Student: The target is an eL8/eL30/eS12/Gadd45 ribosomal protein domain from the TACK group: MKILNKSQIEGFLSQVVKKGKIIYGTNEVLEELKGSKAVIVSQSIKPNVRQKLYRDCKKNSIPIIEYDGSSIELGRAIGKNFRISVLSIKSTGGYDLKEILPEVKS

The starting nanobody, numbered sequentially along its chain, is: QVQLQESGGGLVQAGGSLRLSCAKSGRGYITRIMGWFRQAPGKEREFVAAISRRGGSTNYADSVKGRFTILRDKGMNTAYLQMNSLEPEDTAVYYCAALMVNPDGYVIKLFWGQGTQVTVSS

Co-folded model of the target and the binder:
């Protein structure tokens, strides 16, 4: 049992970026949403984009994690020096996704 | 909308006891795990204790095992941290944290309280 905090998400992402597949950017994530294992949104995302992601992710049974950090911090977590407001994990590269999704069913 | 409000902090002598409370208010999210972190000056925020909604499973940091007890009401609207045998190194701001899920079950978010100061004097 874990409280999923910012540091745990960042640690998981630093591993997945090496062996898995991450798509980032609003249009990119929305266009290739099907097959995503999870979507991570930063605090900086525009409200209308957040609402669309919520709707599309629900429709496709994809969990969304509200990352408790800025888009700069999220970009840094995957080795980028620019803002990333949303990303999706397409493949974990063998890492256990429940490190960031301990209890998503009600 | 969702807010967590801590209470019960204060000044206590070493060996004493305090009971912290955290009250959840607002709508739109369902608590799955509720717990406490603490942050002493110059240190990073550290985990203290957590309790799950399902089954009431508890977890404690090694530094507080046997001295602290986390409790909750059945609805997970309130969590409590009973702190006994307090030591000066327990001095910190204590933050309530709750991992919540929206009603549809697809949005996962961590909520934080504002913090309450606990000071243990020798």
């Amino acid at each position: 049992m874990k409280i999923l905090n910012k540091s745990q998400i960042e640690g998981f992402l630093s591993q997945v970026v090496k062996k898995g597949k991450i798509i980032y950017g609003t249009n990119e994530v929305l266009e290739e949403l099907k097959g995503s294992k999870a979507v991570i949104v930063s605090q900086s995302i525009k409200p209308n984009v957040r609402q669309k992601l919520y709707r599309d992710c629900k429709k496709n049974s994809i969990p969304i994690i509200e990352y408790d950090g800025s888009s700069i911090e999220l970009g840094r977590a995957i080795g980028k020096n620019f803002r990333i407001s949303v990303l999706s994990i397409k493949s974990t590269g063998g890492y256990d996704l429940k490190e960031i999704l301990p209890e998503v069913k009600s | 909308q969702v807010q967590l409000q801590e209470s019960g902090g204060g000044l206590v002598q070493a060996g004493g006891s305090l009971r912290l409370s955290c009250a959840k208010s607002g709508r739109g999210y369902i608590t799955r795990i509720m717990g406490w972190f603490r942050q002493a000056p110059g240190k990073e925020r550290e985990f203290v204790a957590a309790i799950s909604r399902r089954g009431g499973s508890t977890n404690y940091a090694d530094s507080v095992k046997g001295r602290f007890t986390i409790l909750r009401d059945k609805g997970m609207n309130t969590a409590y941290l009973q702190m006994n045998s307090l030591e000066p190194e327990d001095t910190a701001v204590y933050y309530c944290a709750a991992l919540m899920v929206n009603p549809d079950g697809y949005v996962i978010k961590l909520f934080w309280g504002q913090g309450t100061q606990v000071t243990v004097s020798s």

Where do they meet?

Tutor: The binder's CDR3 pairs its backbone with a target strand at Ile64 and Glu66 and reaches a helix bearing Tyr54 and Lys58. Several hydrophobic binder side chains surround Ile3 in the target's N-terminal tail. All structures and binding outcomes here are computed, not measured.

Student: The first round is N59H, where CDR2's Asn59 grazes target Met1. Would the complex be more or less stable?

Tutor: About equally stable, by prediction. Histidine also just grazes that methionine, and the starting design remains the running best.

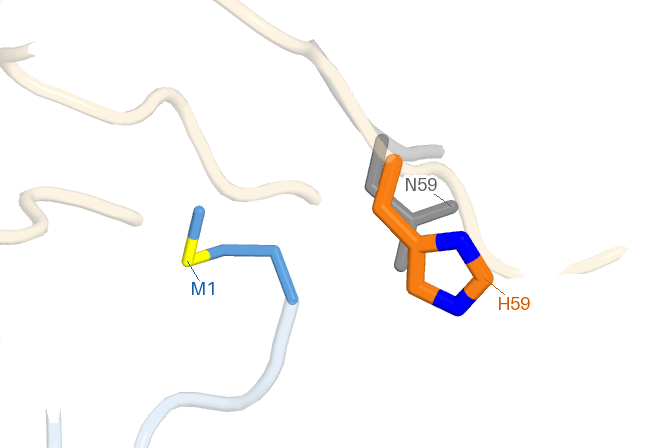
N59H beside target Met1, with the old side chain gray, the new one orange and the target blue. Dashes in these pictures mark polar contacts in a single prediction; only those that persist from model to model count as bonds in the text.

Student: CDR2's Ile51 also brushes target Met1. What does I51Q do to affinity?

Tutor: Predicted affinity holds steady. Glutamine makes no consistent contact, but there seems little to lose. The change is not kept.

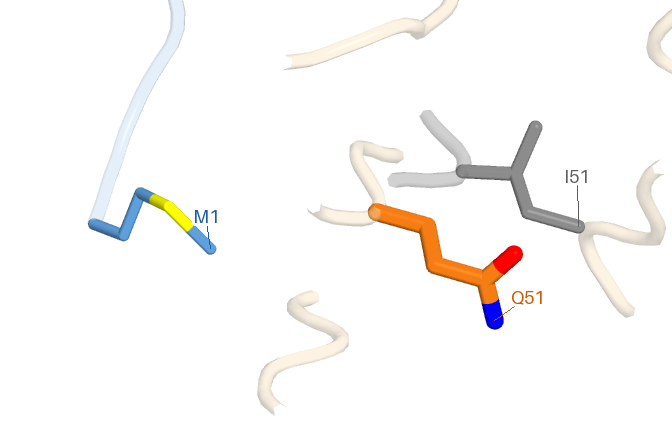
I51Q near target Met1.

Student: CDR3's Tyr106 rests against target Lys58 and Ser61 and shares a backbone hydrogen bond with Ile64. Does Y106E weaken or strengthen binding?

Tutor: It greatly weakens predicted binding. The variant cannot be placed reliably, so its contacts are unknown. A charged carboxylate probably substitutes poorly for the broad ring.

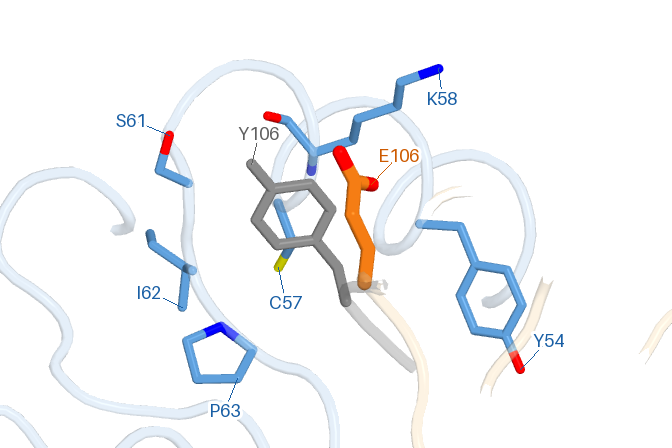
Y106E laid onto the earlier pose, near target Lys58 and Ser61.

Student: Binder Val107 touches target Tyr54. Does V107I gain or lose affinity?

Tutor: Neither, as modelled, so valine stays. Isoleucine keeps that contact, while binder Tyr106 trades target Ser61 for Tyr54. Either branched side chain appears adequate.

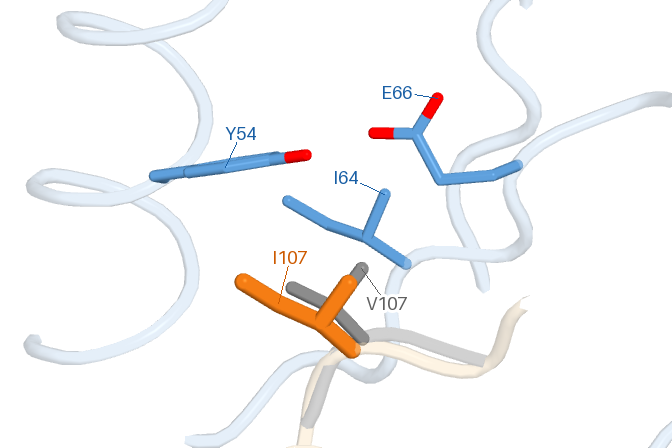
V107I with target Tyr54, Ile64 and Glu66.

Student: CDR3's Leu110 lies against target Ile3 and Asn5. How does L110T fare against the running best?

Tutor: It fares better in the prediction and is carried forward. Threonine only skims target Ile3, Leu4 and Asp68, and binder Ala50 loses its contact with Ile3. These contacts don't explain the gain, though a compact polar group may suit this partly polar spot.

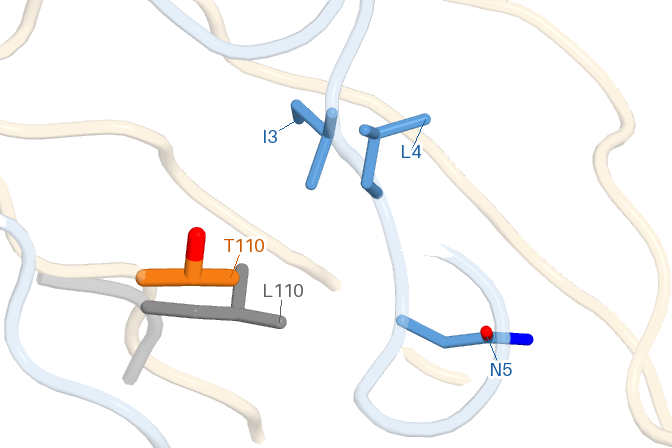
L110T beside target Ile3, Leu4 and Asn5.

Student: Y106G removes the binder ring lying against target Lys58 and Ser61. Would the complex be more or less stable?

Tutor: Less stable, as computed, so tyrosine stays. Glycine retains the backbone bond to target Ile64 but loses the packing, suggesting that the ring itself contributes.

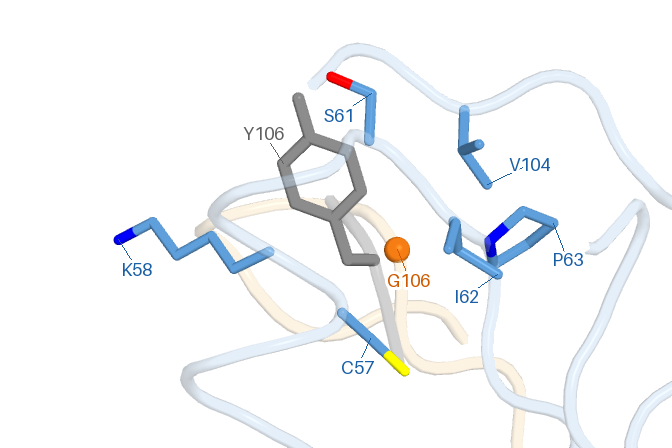
Y106G near target Lys58, Ser61 and Pro63.

Student: CDR1's Ile33 nestles against target Met1 and Ile3. What does I33K do to affinity?

Tutor: It lowers predicted affinity sharply, leaving no trustworthy arrangement of the complex. Those hydrophobic neighbors probably accommodate a charge poorly.

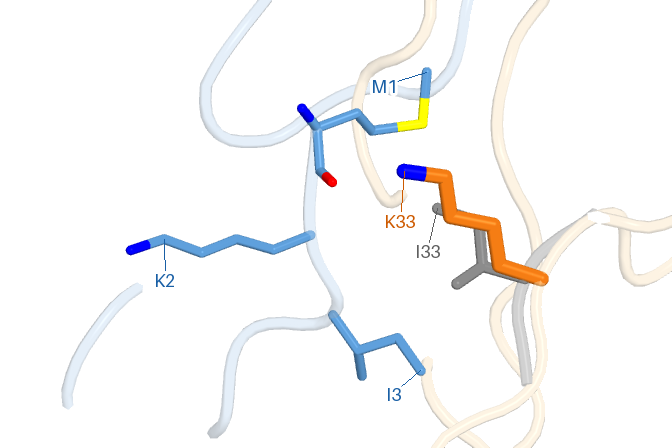
I33K laid onto the earlier pose, beside target Met1, Lys2 and Ile3.

Student: CDR3's Gly105 has no consistent target contact. Does G105L weaken or strengthen binding?

Tutor: It strengthens modelled binding and joins L110T in the running best. Leucine reaches target Tyr54. Binder Arg32 and Val101 now meet target Pro102, and binder Leu99 meets target Ile3, while binder Asp104 loses its packing and salt bridge with target Lys58. Covering the tyrosine ring plausibly helps, as may those wider shifts.

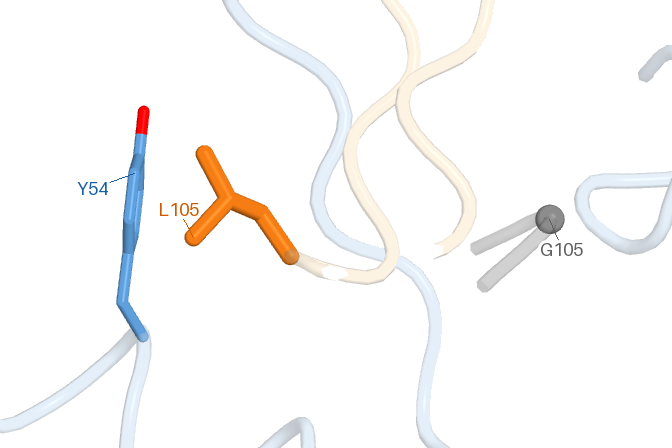
G105L beside target Tyr54, with the old binder laid onto the new pose.

Student: Binder Ile108 pairs its backbone with target Ile64 and Glu66, its side chain among Ile65, Leu101, Pro102 and Val104. Does I108V gain or lose affinity?

Tutor: It loses a great deal of predicted affinity. The backbone bonds survive, but valine misses target Val104, and binder Val101 leaves target Pro102. Being one carbon shorter apparently underfills this hydrophobic pocket.

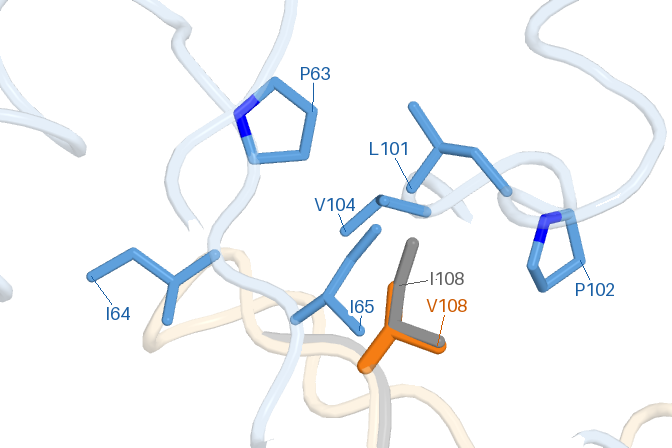
I108V among target Ile65, Leu101, Pro102 and Val104.

Student: How does I108F, in that same pocket, fare against the running best?

Tutor: Far worse, by prediction. Phenylalanine keeps the backbone bonds and reaches target Pro63, but it loses target Pro102, as do binder Arg32 and Val101. A salt bridge from binder Arg54 to target Glu103 doesn't compensate. The pocket seems to select for shape, so isoleucine stays.

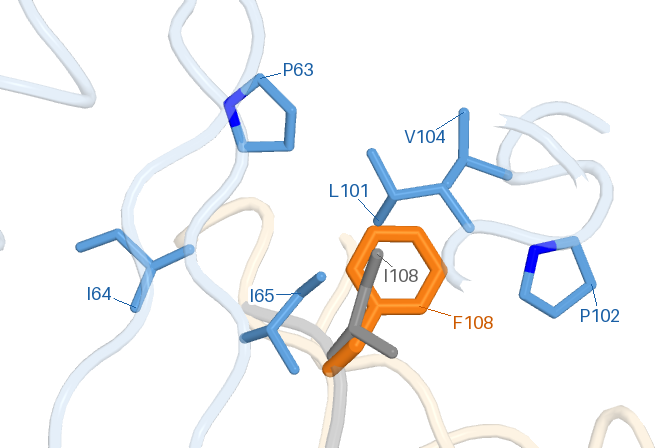
I108F among target Pro63, Ile65, Leu101 and Val104.

Student: CDR1's Gly35 sits just within reach of target Ile3. With G35L, would the complex be more or less stable?

Tutor: Much less stable in the prediction, with no dependable binding position. Glycine may leave room for the target's isoleucine that leucine would occupy.

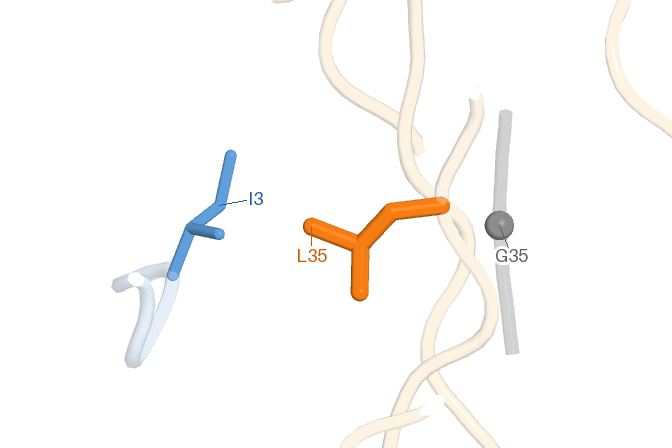
G35L beside target Ile3.

Student: CDR3's Leu99 contacts target Ile3, Leu4 and Pro102. What does L99T do to affinity?

Tutor: It raises predicted affinity and enters the running best. Threonine exchanges that packing for a hydrogen bond to the backbone of target Leu4. Even a hydrophobic stretch has polar backbone groups, and satisfying one probably matters more here.

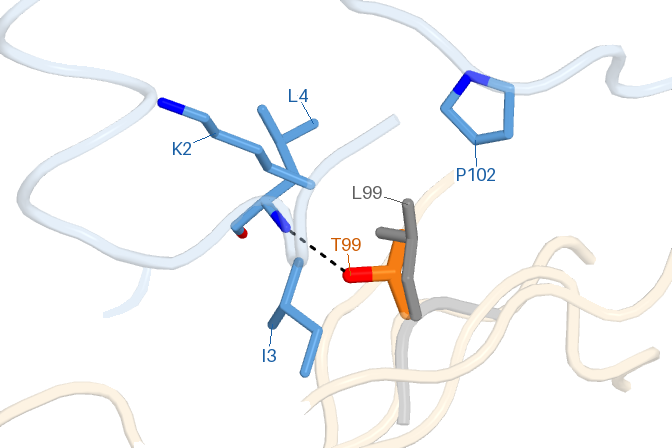
L99T with target Ile3, Leu4 and Pro102.

Student: CDR1's Arg32 leans on target Pro102 and hydrogen-bonds to the backbone of Glu103 and Lys105. Does R32L weaken or strengthen binding?

Tutor: It weakens computed binding. Leucine touches target Met1 and Pro102, but its side chain cannot donate hydrogen bonds. Losing that hold on the C-terminal tail is the likely cost, although CDR3 contacts also shift.

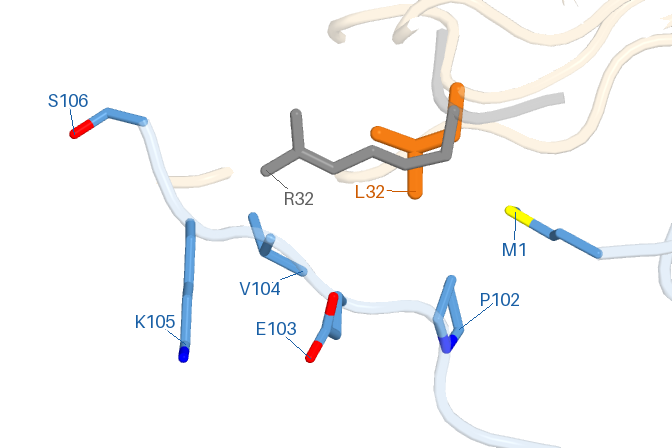
R32L near target Met1, Pro102, Glu103 and Lys105.

Student: CDR1's Ile30 meets target Ser106. Does I30L gain or lose affinity?

Tutor: Neither, by prediction, so isoleucine stays. Leucine makes the same contact, suggesting that branching matters little at the tail's tip.

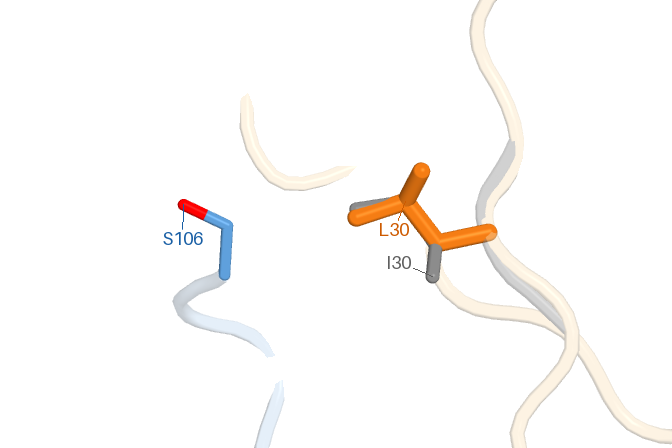
I30L beside target Ser106.

Student: Binder Thr99 bonds to the backbone of target Leu4. How does T99I fare against the running best?

Tutor: Far worse, as modelled. Isoleucine touches target Ile3, Leu4 and Pro102, like the original leucine, but loses the bond. Since threonine and isoleucine branch alike, this points to the hydroxyl, though size may also count.

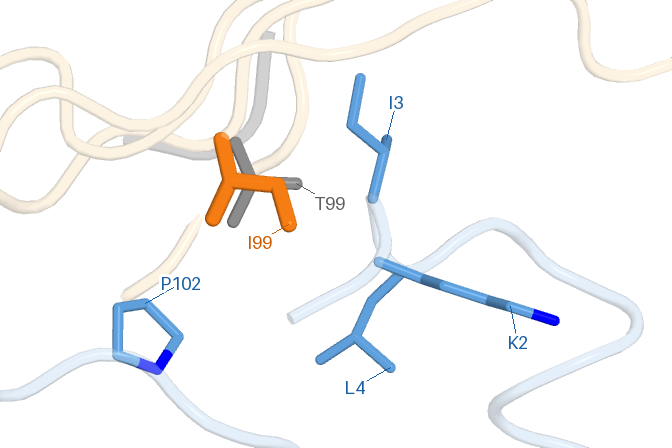
T99I with target Ile3, Leu4 and Pro102.

Student: Binder Ile33 now touches target Met1, Lys2 and Ile3. If I33K goes into this running best, is the complex more or less stable?

Tutor: Less stable, by prediction. Lysine hydrogen-bonds to the backbone of target Lys2, but the packing disappears, and binder Ala97 loses target Ile3. The bond apparently cannot replace the hydrophobic fit.

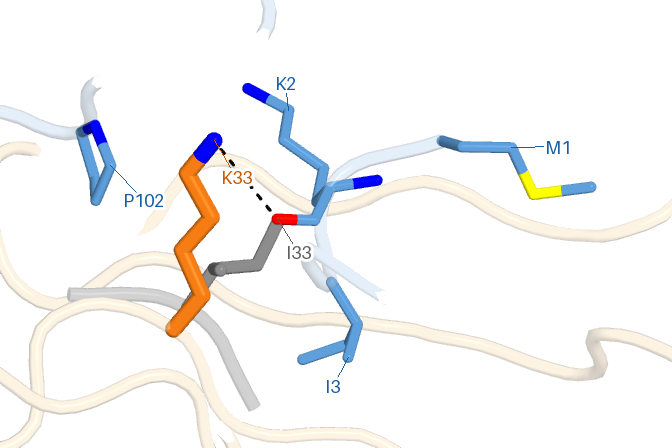
I33K near target Met1, Lys2 and Ile3.

Student: Binder Thr110 by now also hydrogen-bonds to the backbone of target Leu4. What does T110A do to affinity?

Tutor: It lowers expected affinity steeply. Alanine merely brushes target Leu4 and Asp68. With both leucine and alanine inferior here, threonine's advantage probably involves its hydroxyl rather than smallness alone.

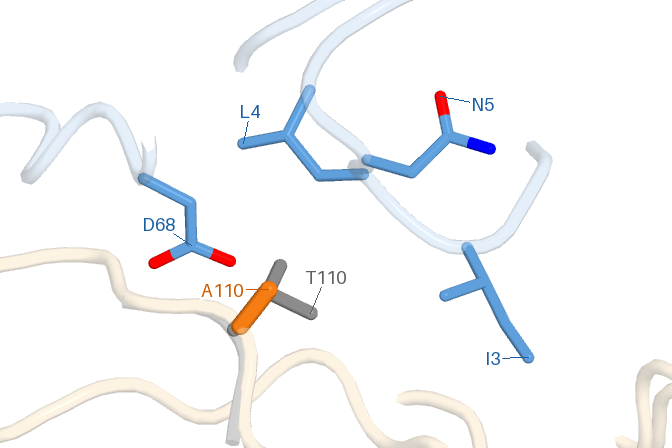
T110A near target Leu4 and Asp68.

Student: CDR1's Met34 has only glancing contact with target Ile3. Does M34Y weaken or strengthen binding?

Tutor: Neither; predicted binding is steady, and methionine stays. Tyrosine's contact is just as faint, so this side chain seems to contribute little to the interface.

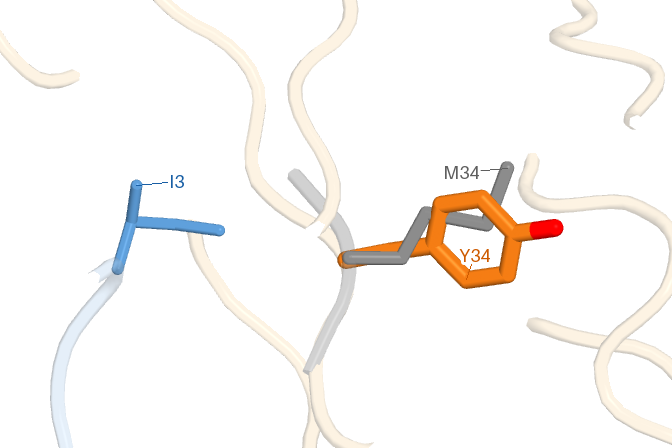
M34Y near target Ile3.

Student: Which design is best overall?

Tutor: The one carrying L99T, G105L and L110T, predicted to bind far better than the start, with a confidently modelled interface: QVQLQESGGGLVQAGGSLRLSCAKSGRGYITRIMGWFRQAPGKEREFVAAISRRGGSTNYADSVKGRFTILRDKGMNTAYLQMNSLEPEDTAVYYCAATMVNPDLYVIKTFWGQGTQVTVSS

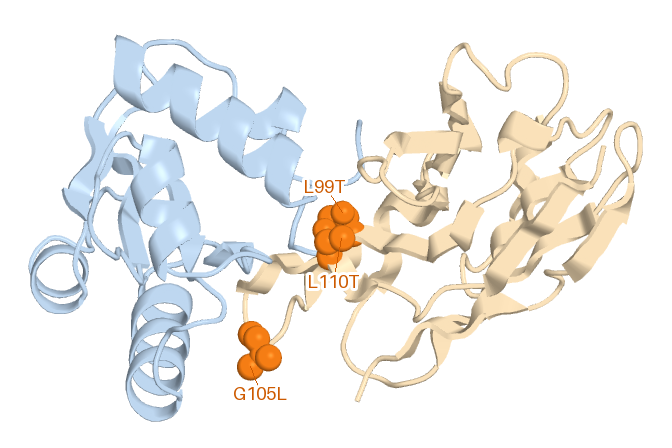
The final complex, target pale blue and binder pale orange, with the changed side chains as orange spheres.

Student: What does this target want from a binder?

Tutor: The predictions favor a CDR3 that pairs with the target's strand through the backbones of binder Tyr106 and Ile108, with the ring against target Lys58 and the isoleucine fitted to the hydrophobic pocket. Binder Leu105 adds nonpolar cover for target Tyr54.

At the target's N-terminal tail, they favor small hydroxyl-bearing side chains, binder Thr99 and Thr110, for the backbone of target Leu4. Beside target Ile3, they prefer hydrophobic Ile33 and tiny Gly35 in the binder. At the C-terminal tail, they favor a hydrogen-bond donor, binder Arg32.

In the binder, they disfavor lysine at 33, bulk at 35, losing the ring at 106, resizing 108, and nonpolar replacements at 32, 99 or 110. The swaps tried at 30, 34, 51, 59 and 107 make little predicted difference.